The starting design is a nanobody (VHH) modelled against the phosphocarrier protein HPr from Chlamydiales. Nothing here was measured: the structures and the outcomes are all computed predictions.

Target sequence: MKKFSFAVTVTSPQGLHTRPATFIVKLLKGFSSTVTFTFNGETVNAKSVMNILLLAADQNSKIEVTVEGSDADLLKESLIKVFEQGFMERCNGG

Starting nanobody: QVQLVESGGGLVQPGGSLRLSCAASGFTSSLVLMGWFRQDPGKEREFVAALNVQLGATAYADSVKGRFTISRDNAKNTLYLQMNNPKPEDTAVYYCARTRPYQLSRSASVFAYWGQGTQVTVSS

Here is the predicted structure of the unmutated complex.
């Protein structure tokens, strides 16, 4: 059982609004690990769109992430990439 | 219809190198894993490495970290496993595999598509 804590920064000009929140939840639900986001003293289960929206995290917000489970390593790497690359599903043409 | 075809298996000496290829066909959704598993006779398939196709995130089994590298050529839709410094315990049939969309755990049970396998034998 692996456990990681790390930080991600919201780079989206509109913050973690509905579209980023929906994408994040879709990604996170693909893993069996538990995952929480903490911002301004509020800790929420990140596998819920409403919970992510409740954080009201604007651009440049630093969110503390805690993940635990057998696939937490891949979840961590995936989540870091999502915050770096943006919150849109892309089709793989090849 | 997703098809995965492995190649590049064979006999390799300890300390050498071998590169496995997996040619993928069919349309690939953005949030899937592609990966390599291996299997000894009479045992369950063992996770080796995986890559998230959209994000480029990777994970490796502890037994292969620092020796094997997973990569993908997006233009050719080909997954690779570079096997450096192989050991006799790496001898196995190696399978290329892919998940359905949004199944991102590295467990073999979430991989829906599998190749036929390619034998790798590391001489003792």
């Amino acid at each position: 059982m692996k456990k990681f804590s790390f930080a991600v920064t919201v780079t989206s000009p509109q913050g973690l609004h509905t579209r980023p929140a929906t994408f994040i939840v879709k990604l996170l639900k693909g893993f069996s690990s538990t995952v929480t986001f903490t911002f301004n003293g509020e800790t929420v289960n990140a596998k819920s769109v409403m919970n992510i929206l409740l954080l009201a995290a604007d651009q440049n917000s630093k969110i503390e992430v805690t993940v635990e489970g057998s696939d937490a390593d891949l979840l961590k790497e995936s989540l870091i990439k999502v915050f770096e690359q943006g919150f849109m599903e892309r089709c793989n043409g090849g | 219809q997703v098809q995965l075809v492995e190649s590049g298996g064979g006999l390799v000496q300890p300390g050498g190198s071998l590169r496995l290829s997996c040619a993928a066909s069919g349309f690939t959704s953005s949030l899937v894993l592609m990966g390599w598993f291996r299997q000894d006779p009479g045992k369950e398939r063992e996770f080796v490495a995986a890559l998230n196709v959209q994000l480029g995130a990777t994970a490796y089994a502890d037994s292969v970290k620092g020796r094997f590298t997973i990569s993908r050529d997006n233009a050719k839709n080909t997954l690779y496993l570079q096997m450096n410094n192989p050991k006799p315990e790496d001898t196995a049939v190696y399978y290329c595999a892919r998940t359905r969309p949004y199944q991102l755990s590295r467990s073999a049970s979430v991989f829906a598509y599998w190749g036929q396998g390619t034998q790798v034998t590391v001489s003792s």

Residues are numbered sequentially along each chain, not by an antibody scheme. The nanobody's three binding loops lie across two target helices. In CDR1, L31 rests on the target's F23 and L27, and L33 on its L74. In CDR2, L55, A57 and A59 follow the target helix carrying L74, E77, S78 and V82. In CDR3, Y102 lies against the target's K26, L104 covers its L27, G30 and F31, and R106 forms a salt bridge with its D73. The backbones of binder residues 104 and 105 hydrogen bond to the backbone of the target's G30.

Each round makes one or more replacements in the nanobody and is compared with the template, the best design so far.

Round 1. What does L104->R in CDR3 do?

Prediction: The variant ranks far worse and cannot be placed reliably on the target. Leucine covers the nonpolar patch formed by the target's L27, G30 and F31. Arginine brings a charge to that patch, probably with nothing to compensate for it.

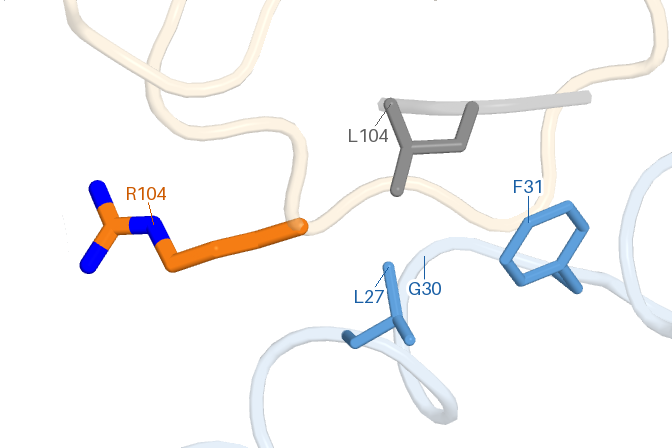
L104->R laid onto the earlier pose near the target's L27, G30 and F31, with the old side chain gray, the new one orange and target residues blue. Each close-up shows one of several predicted models, with close polar atoms joined by dashes; the discussion ignores those that don't recur across predictions.

Round 2. How does the neighboring replacement Q103->R fare?

Prediction: Predicted binding is weaker, and the pose becomes uncertain. Glutamine only grazes the target's G30, so the contacts offer little explanation for the drop.

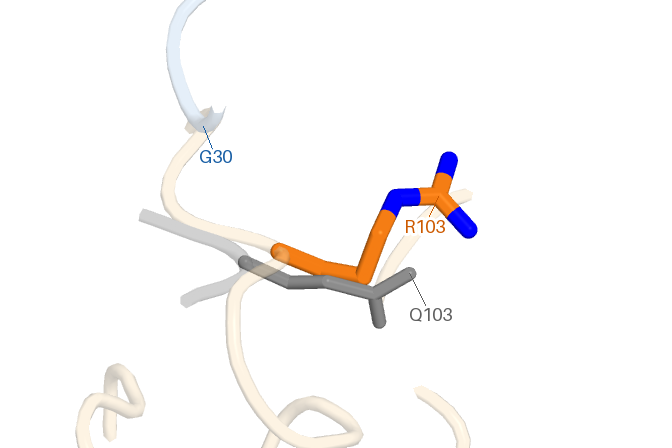
Q103->R with the target's G30.

Round 3. What follows from A59->N in CDR2?

Prediction: Predicted affinity is much lower, with no dependable pose. Alanine's methyl group sits against the target's L74. Asparagine is larger and polar, and may not fit so close to the helix.

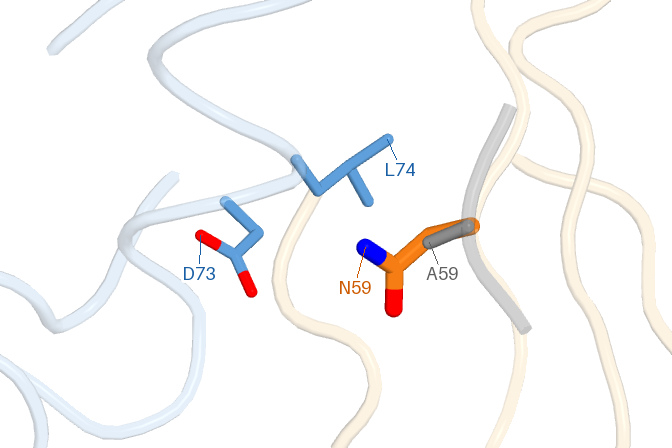
A59->N with the target's D73 and L74.

Round 4. What is the effect of S29->I in CDR1?

Prediction: This design ranks much worse, and its placement is unclear. Serine has no consistent contact with the target, so no lost interaction explains the result. A branched, hydrophobic side chain might disturb the loop's shape.

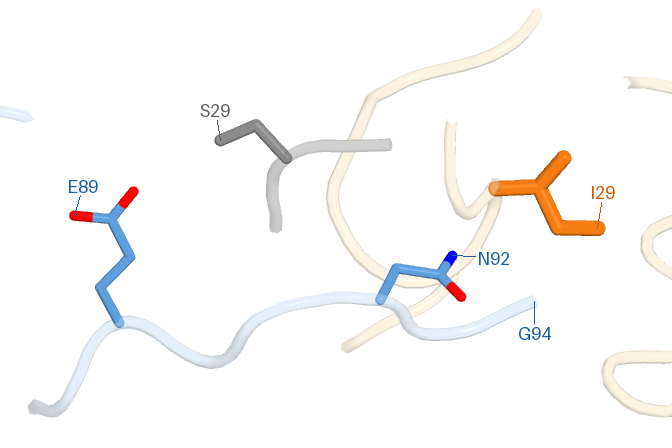
S29->I laid onto the earlier pose, with the target's E89, N92 and G94.

Round 5. What happens with N52->L in CDR2?

Prediction: Predicted binding is stronger, and this becomes the template. Asparagine only brushes the target's S78, while leucine also reaches lightly toward its L27 and F31. A nonpolar side chain plausibly suits those hydrophobic neighbors better. The binder's T58 also gains a backbone hydrogen bond to the target's E77.

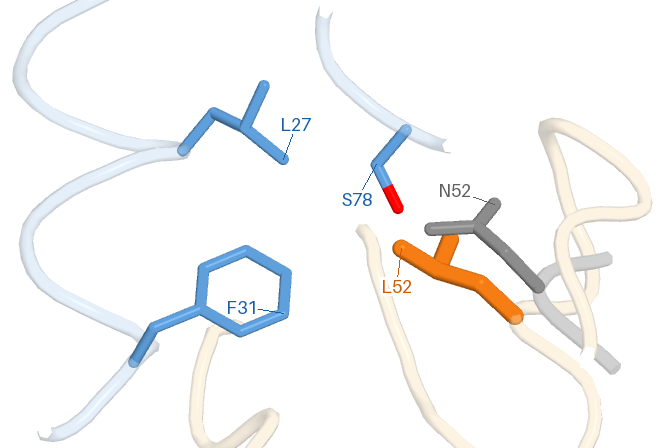
N52->L with the target's L27, F31 and S78.

Round 6. How does G56->L + S105->P, in CDR2 and CDR3, compare?

Prediction: The pair ranks far worse and yields no trustworthy pose. Glycine lies lightly against the target's E77 and K81, and S105 makes a backbone hydrogen bond with its G30. Proline lacks a backbone NH and restricts the loop, so it could break that link, but this round cannot separate the replacements.

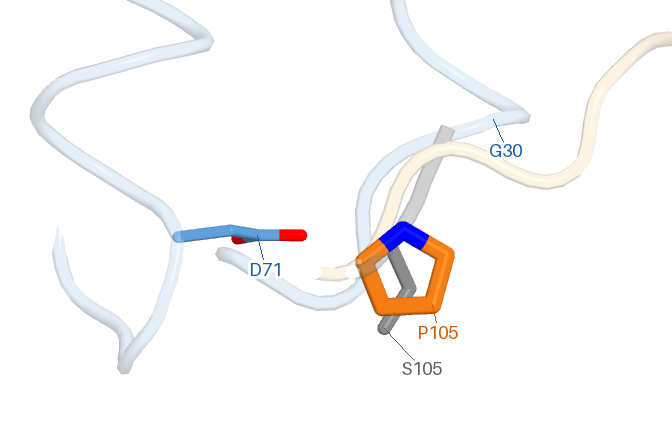
S105->P with the target's G30 and D71.

Round 7. What does L104->Y do?

Prediction: Predicted affinity is far lower. Tyrosine keeps the backbone hydrogen bond to the target's G30 and the contacts with G30 and F31, and adds its L27, which leucine no longer rests on in this template. These contacts do not explain the loss. With arginine also faring poorly, the site may prefer a compact aliphatic side chain.

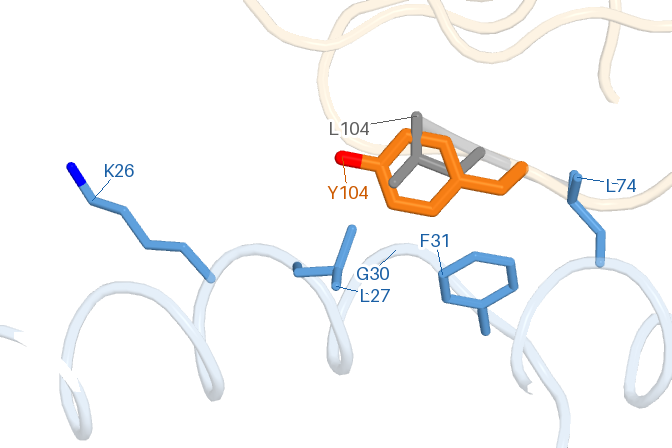
L104->Y with the target's K26, L27, G30, F31 and L74.

Round 8. What comes of A59->L?

Prediction: Predicted binding is much weaker, and no clear pose emerges. Leucine is chemically a natural partner for the target's L74, which alanine touches. Since polar asparagine and nonpolar leucine both rank far below alanine, lack of room is the likelier cause.

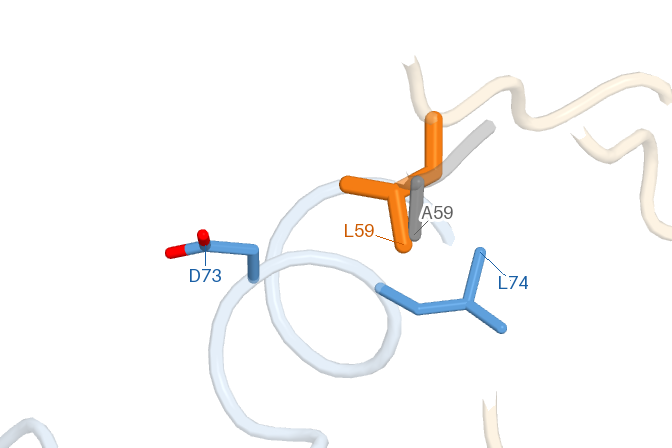
A59->L with the target's D73 and L74.

Round 9. How does L55->N + S105->K, in CDR2 and CDR3, fare?

Prediction: The variant ranks far worse, with its position on the target unresolved. L55 nestles against the target's S78, V82 and F87, a largely nonpolar surface that an amide should suit poorly. Lysine adds length and charge where S105 bonds to the backbone of the target's G30. Either replacement could be responsible.

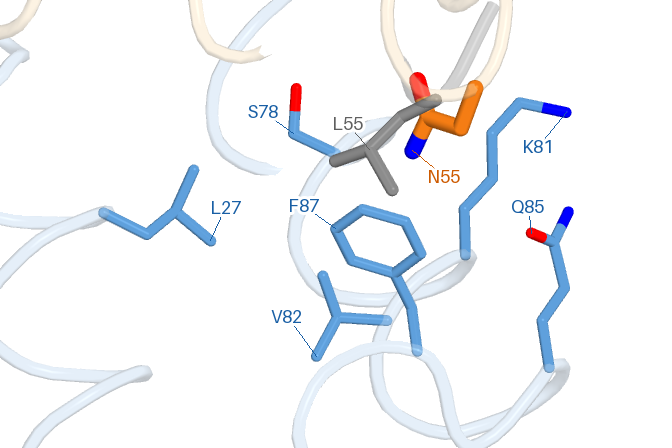
L55->N laid onto the earlier pose, with the target's L27, S78, K81, V82, Q85 and F87.

Round 10. What is the result of L33->F + Y102->D, in CDR1 and CDR3?

Prediction: Predicted affinity is much lower, and the modelled complex is unreliable. Phenylalanine may be too bulky where L33 meets the target's L74. Aspartate complements the charge of the target's K26 but offers little of the surface that tyrosine lays against it. The two effects cannot be told apart.

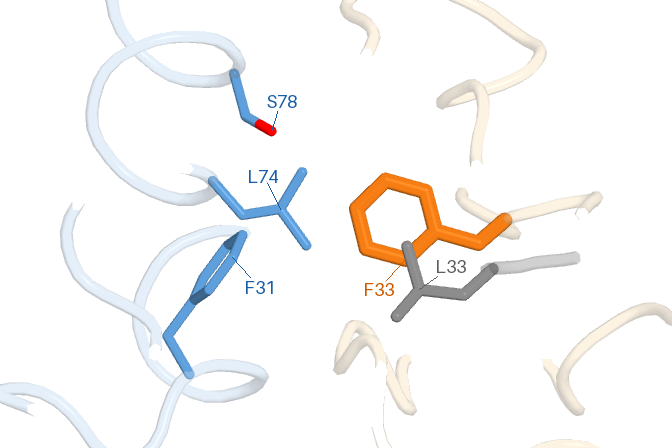
L33->F with the target's F31, L74 and S78.

Round 11. What happens with L55->P?

Prediction: It ranks far worse and settles into no convincing pose. Proline is nonpolar, but probably too short to replace leucine against the target's S78, V82 and F87. Its ring may also distort CDR2.

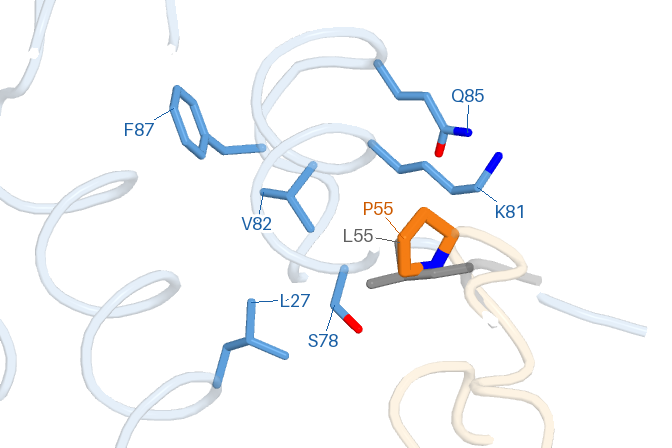
L55->P with the target's L27, S78, K81, V82, Q85 and F87.

Round 12. What does Y102->E do?

Prediction: Predicted binding is about the same, so the template stays. Glutamate lies against the target's K26 as tyrosine does, without forming a salt bridge. Nearby, the binder's L31 trades the target's F23 for K26. An aromatic ring appears unnecessary at position 102.

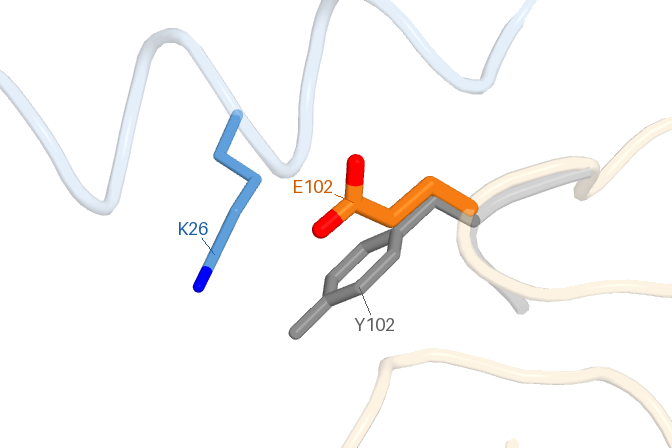
Y102->E with the target's K26.

Round 13. How does L33->N compare?

Prediction: Predicted affinity is higher, and the replacement is carried forward. Asparagine only skims the target's L74, where leucine made firm contact. The binder's S105 gains a hydrogen bond to the target's D71, while several contacts go, including the bond from binder T58 to target E77. The contacts give no clear reason for the gain, though a smaller side chain may relieve crowding.

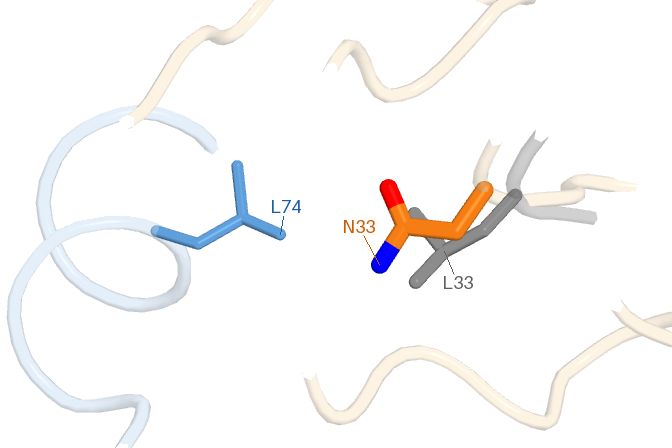
L33->N with the target's L74.

Round 14. What follows from N33->V at the same position?

Prediction: Valine ranks better and enters the template. It restores close contact with the target's L74, and the binder's L31 regains the target's L27. Smaller than leucine and less polar than asparagine, valine seems to supply a hydrophobic surface without excess bulk.

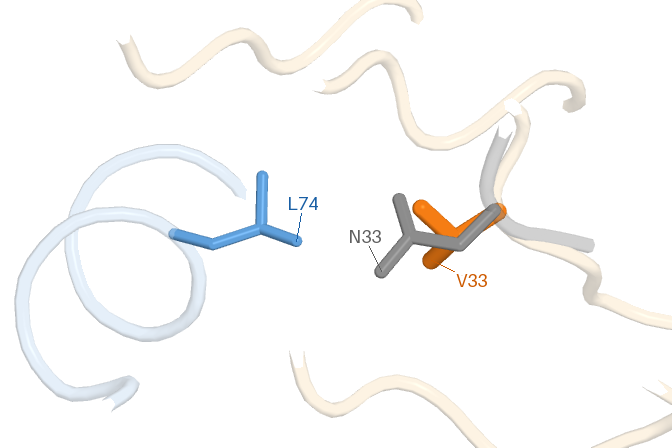
N33->V with the target's L74.

Round 15. What is the effect of Q103->R + R106->Y in CDR3?

Prediction: Predicted binding is stronger, and both replacements are kept. R103 just brushes the target's G30, as glutamine did. R106 had a salt bridge with the target's D73 but sat near its positively charged K2. Tyrosine removes that likely repulsion, hydrogen bonds to the target's K2, D73 and S70 backbone, and lies against its D71, D73 and L74. A salt bridge from binder D62 to target K2 is lost.

The new contacts point toward Y106, as does the poor showing of Q103->R alone on an earlier template. However, R106->Y is never tested alone, so the gain belongs to the pair.

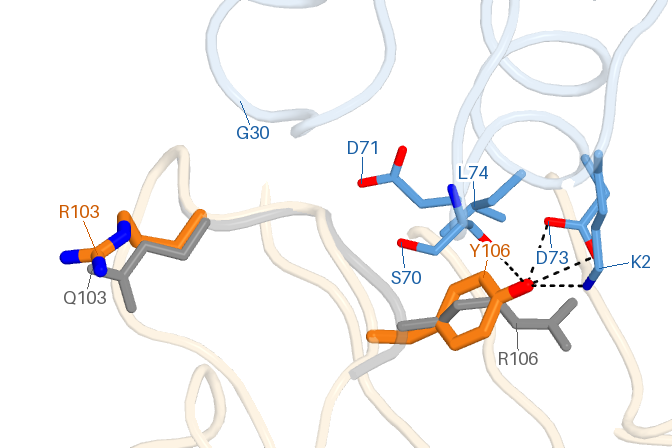
Q103->R + R106->Y with the target's K2, G30, S70, D71, D73 and L74.

Round 16. What comes of Y102->F?

Prediction: Predicted affinity is essentially unchanged, and the template keeps tyrosine. Phenylalanine holds the contact with the target's K26 and adds one with its G94. The hydroxyl seems dispensable, which fits the tolerance for glutamate here.

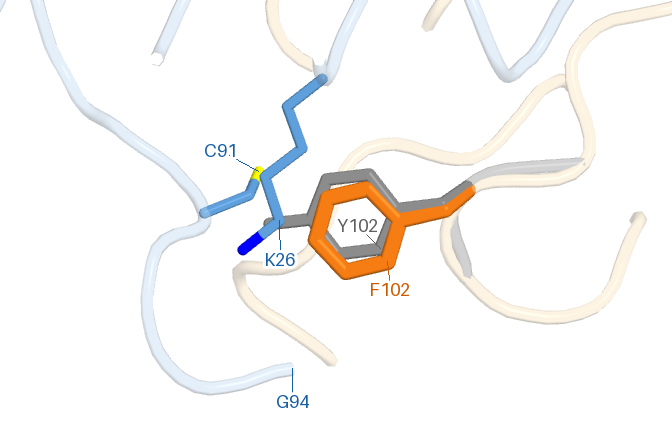
Y102->F with the target's K26, C91 and G94.

Round 17. How does G56->L fare on its own?

Prediction: It ranks about level with the template and is not adopted. Glycine grazes the target's K81, and leucine grazes both K81 and E77, charged residues with little to offer a hydrophobic side chain. The binder's Q54 picks up the target's C91. This tolerance casts suspicion on S105->P in round 6, although the template has changed since then.

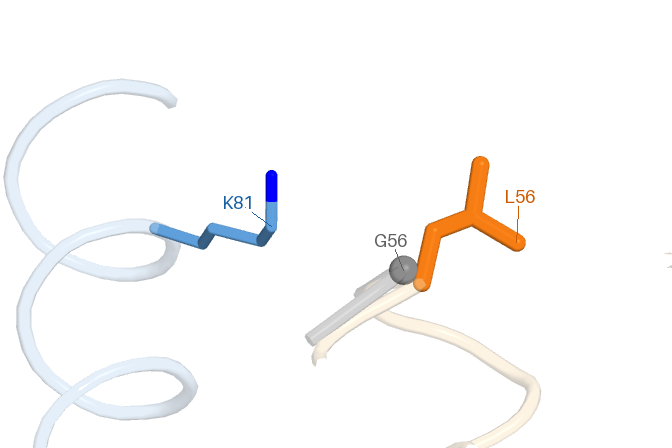
G56->L with the target's K81.

Round 18. What does L55->S do?

Prediction: Predicted binding is far weaker, and the template stands. The nanobody takes a different pose, with serine against the target's E77 instead of leucine against its S78 and V82. Together with the proline result, this suggests that a sizeable hydrophobic side chain at position 55 helps hold CDR2 in place.

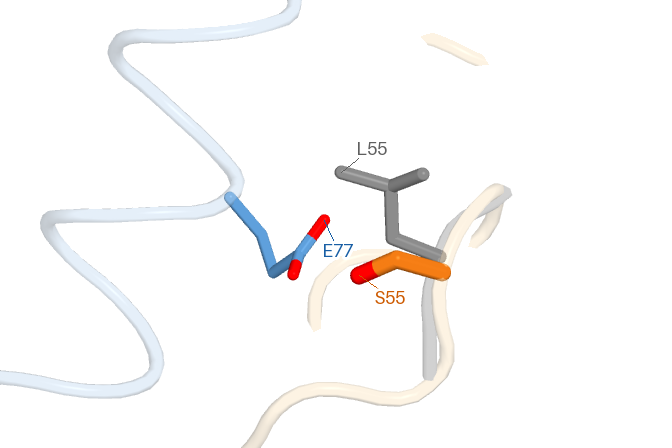
L55->S with the target's E77, the old binder laid onto the new pose.

The best design overall is the template from round 15. It differs from the start by L33->V + N52->L + Q103->R + R106->Y, ranks far better, and has a confidently predicted interface.

Final nanobody: QVQLVESGGGLVQPGGSLRLSCAASGFTSSLVVMGWFRQDPGKEREFVAALLVQLGATAYADSVKGRFTISRDNAKNTLYLQMNNPKPEDTAVYYCARTRPYRLSYSASVFAYWGQGTQVTVSS

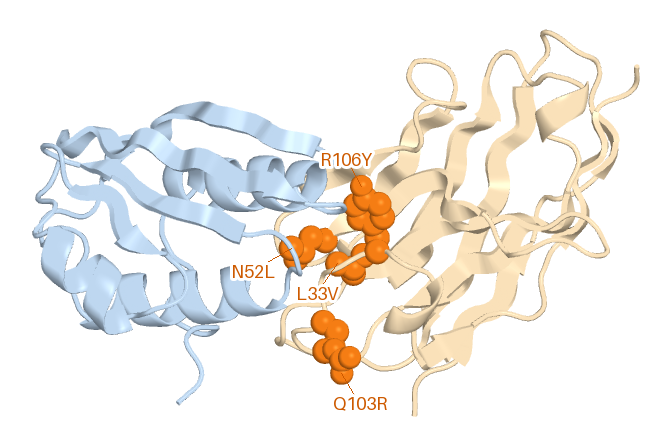
The final complex, with the target pale blue, the binder pale orange and the side chains that differ from the start as orange spheres.

For this target, the predictions favor well-fitted nonpolar side chains against the two helices. Binder L104 covers the target's L27, G30 and F31, with L31 and L52 near the same patch, while binder L55 sits on the target's S78 and V82. Beside the target's L74, small side chains do best: valine at binder position 33 and alanine at 59.

At the polar edge, the predictions favor preserving the backbone bonds from binder positions 104 and 105 to the target's G30, and the hydrogen bond from S105 to its D71. Binder Y106, introduced alongside R103, offers a neutral hydrogen-bonding group to the target's mixed charges at K2 and D73. Binder positions 56 and 102 accept some variation, without a gain.

The replacements to avoid, by these predictions, are larger side chains at binder position 59, arginine or tyrosine at 104, short or polar residues at 55, and isoleucine at 29. Proline or lysine at 105, phenylalanine at 33 and aspartate at 102 are also suspect, though each is seen only as part of a pair.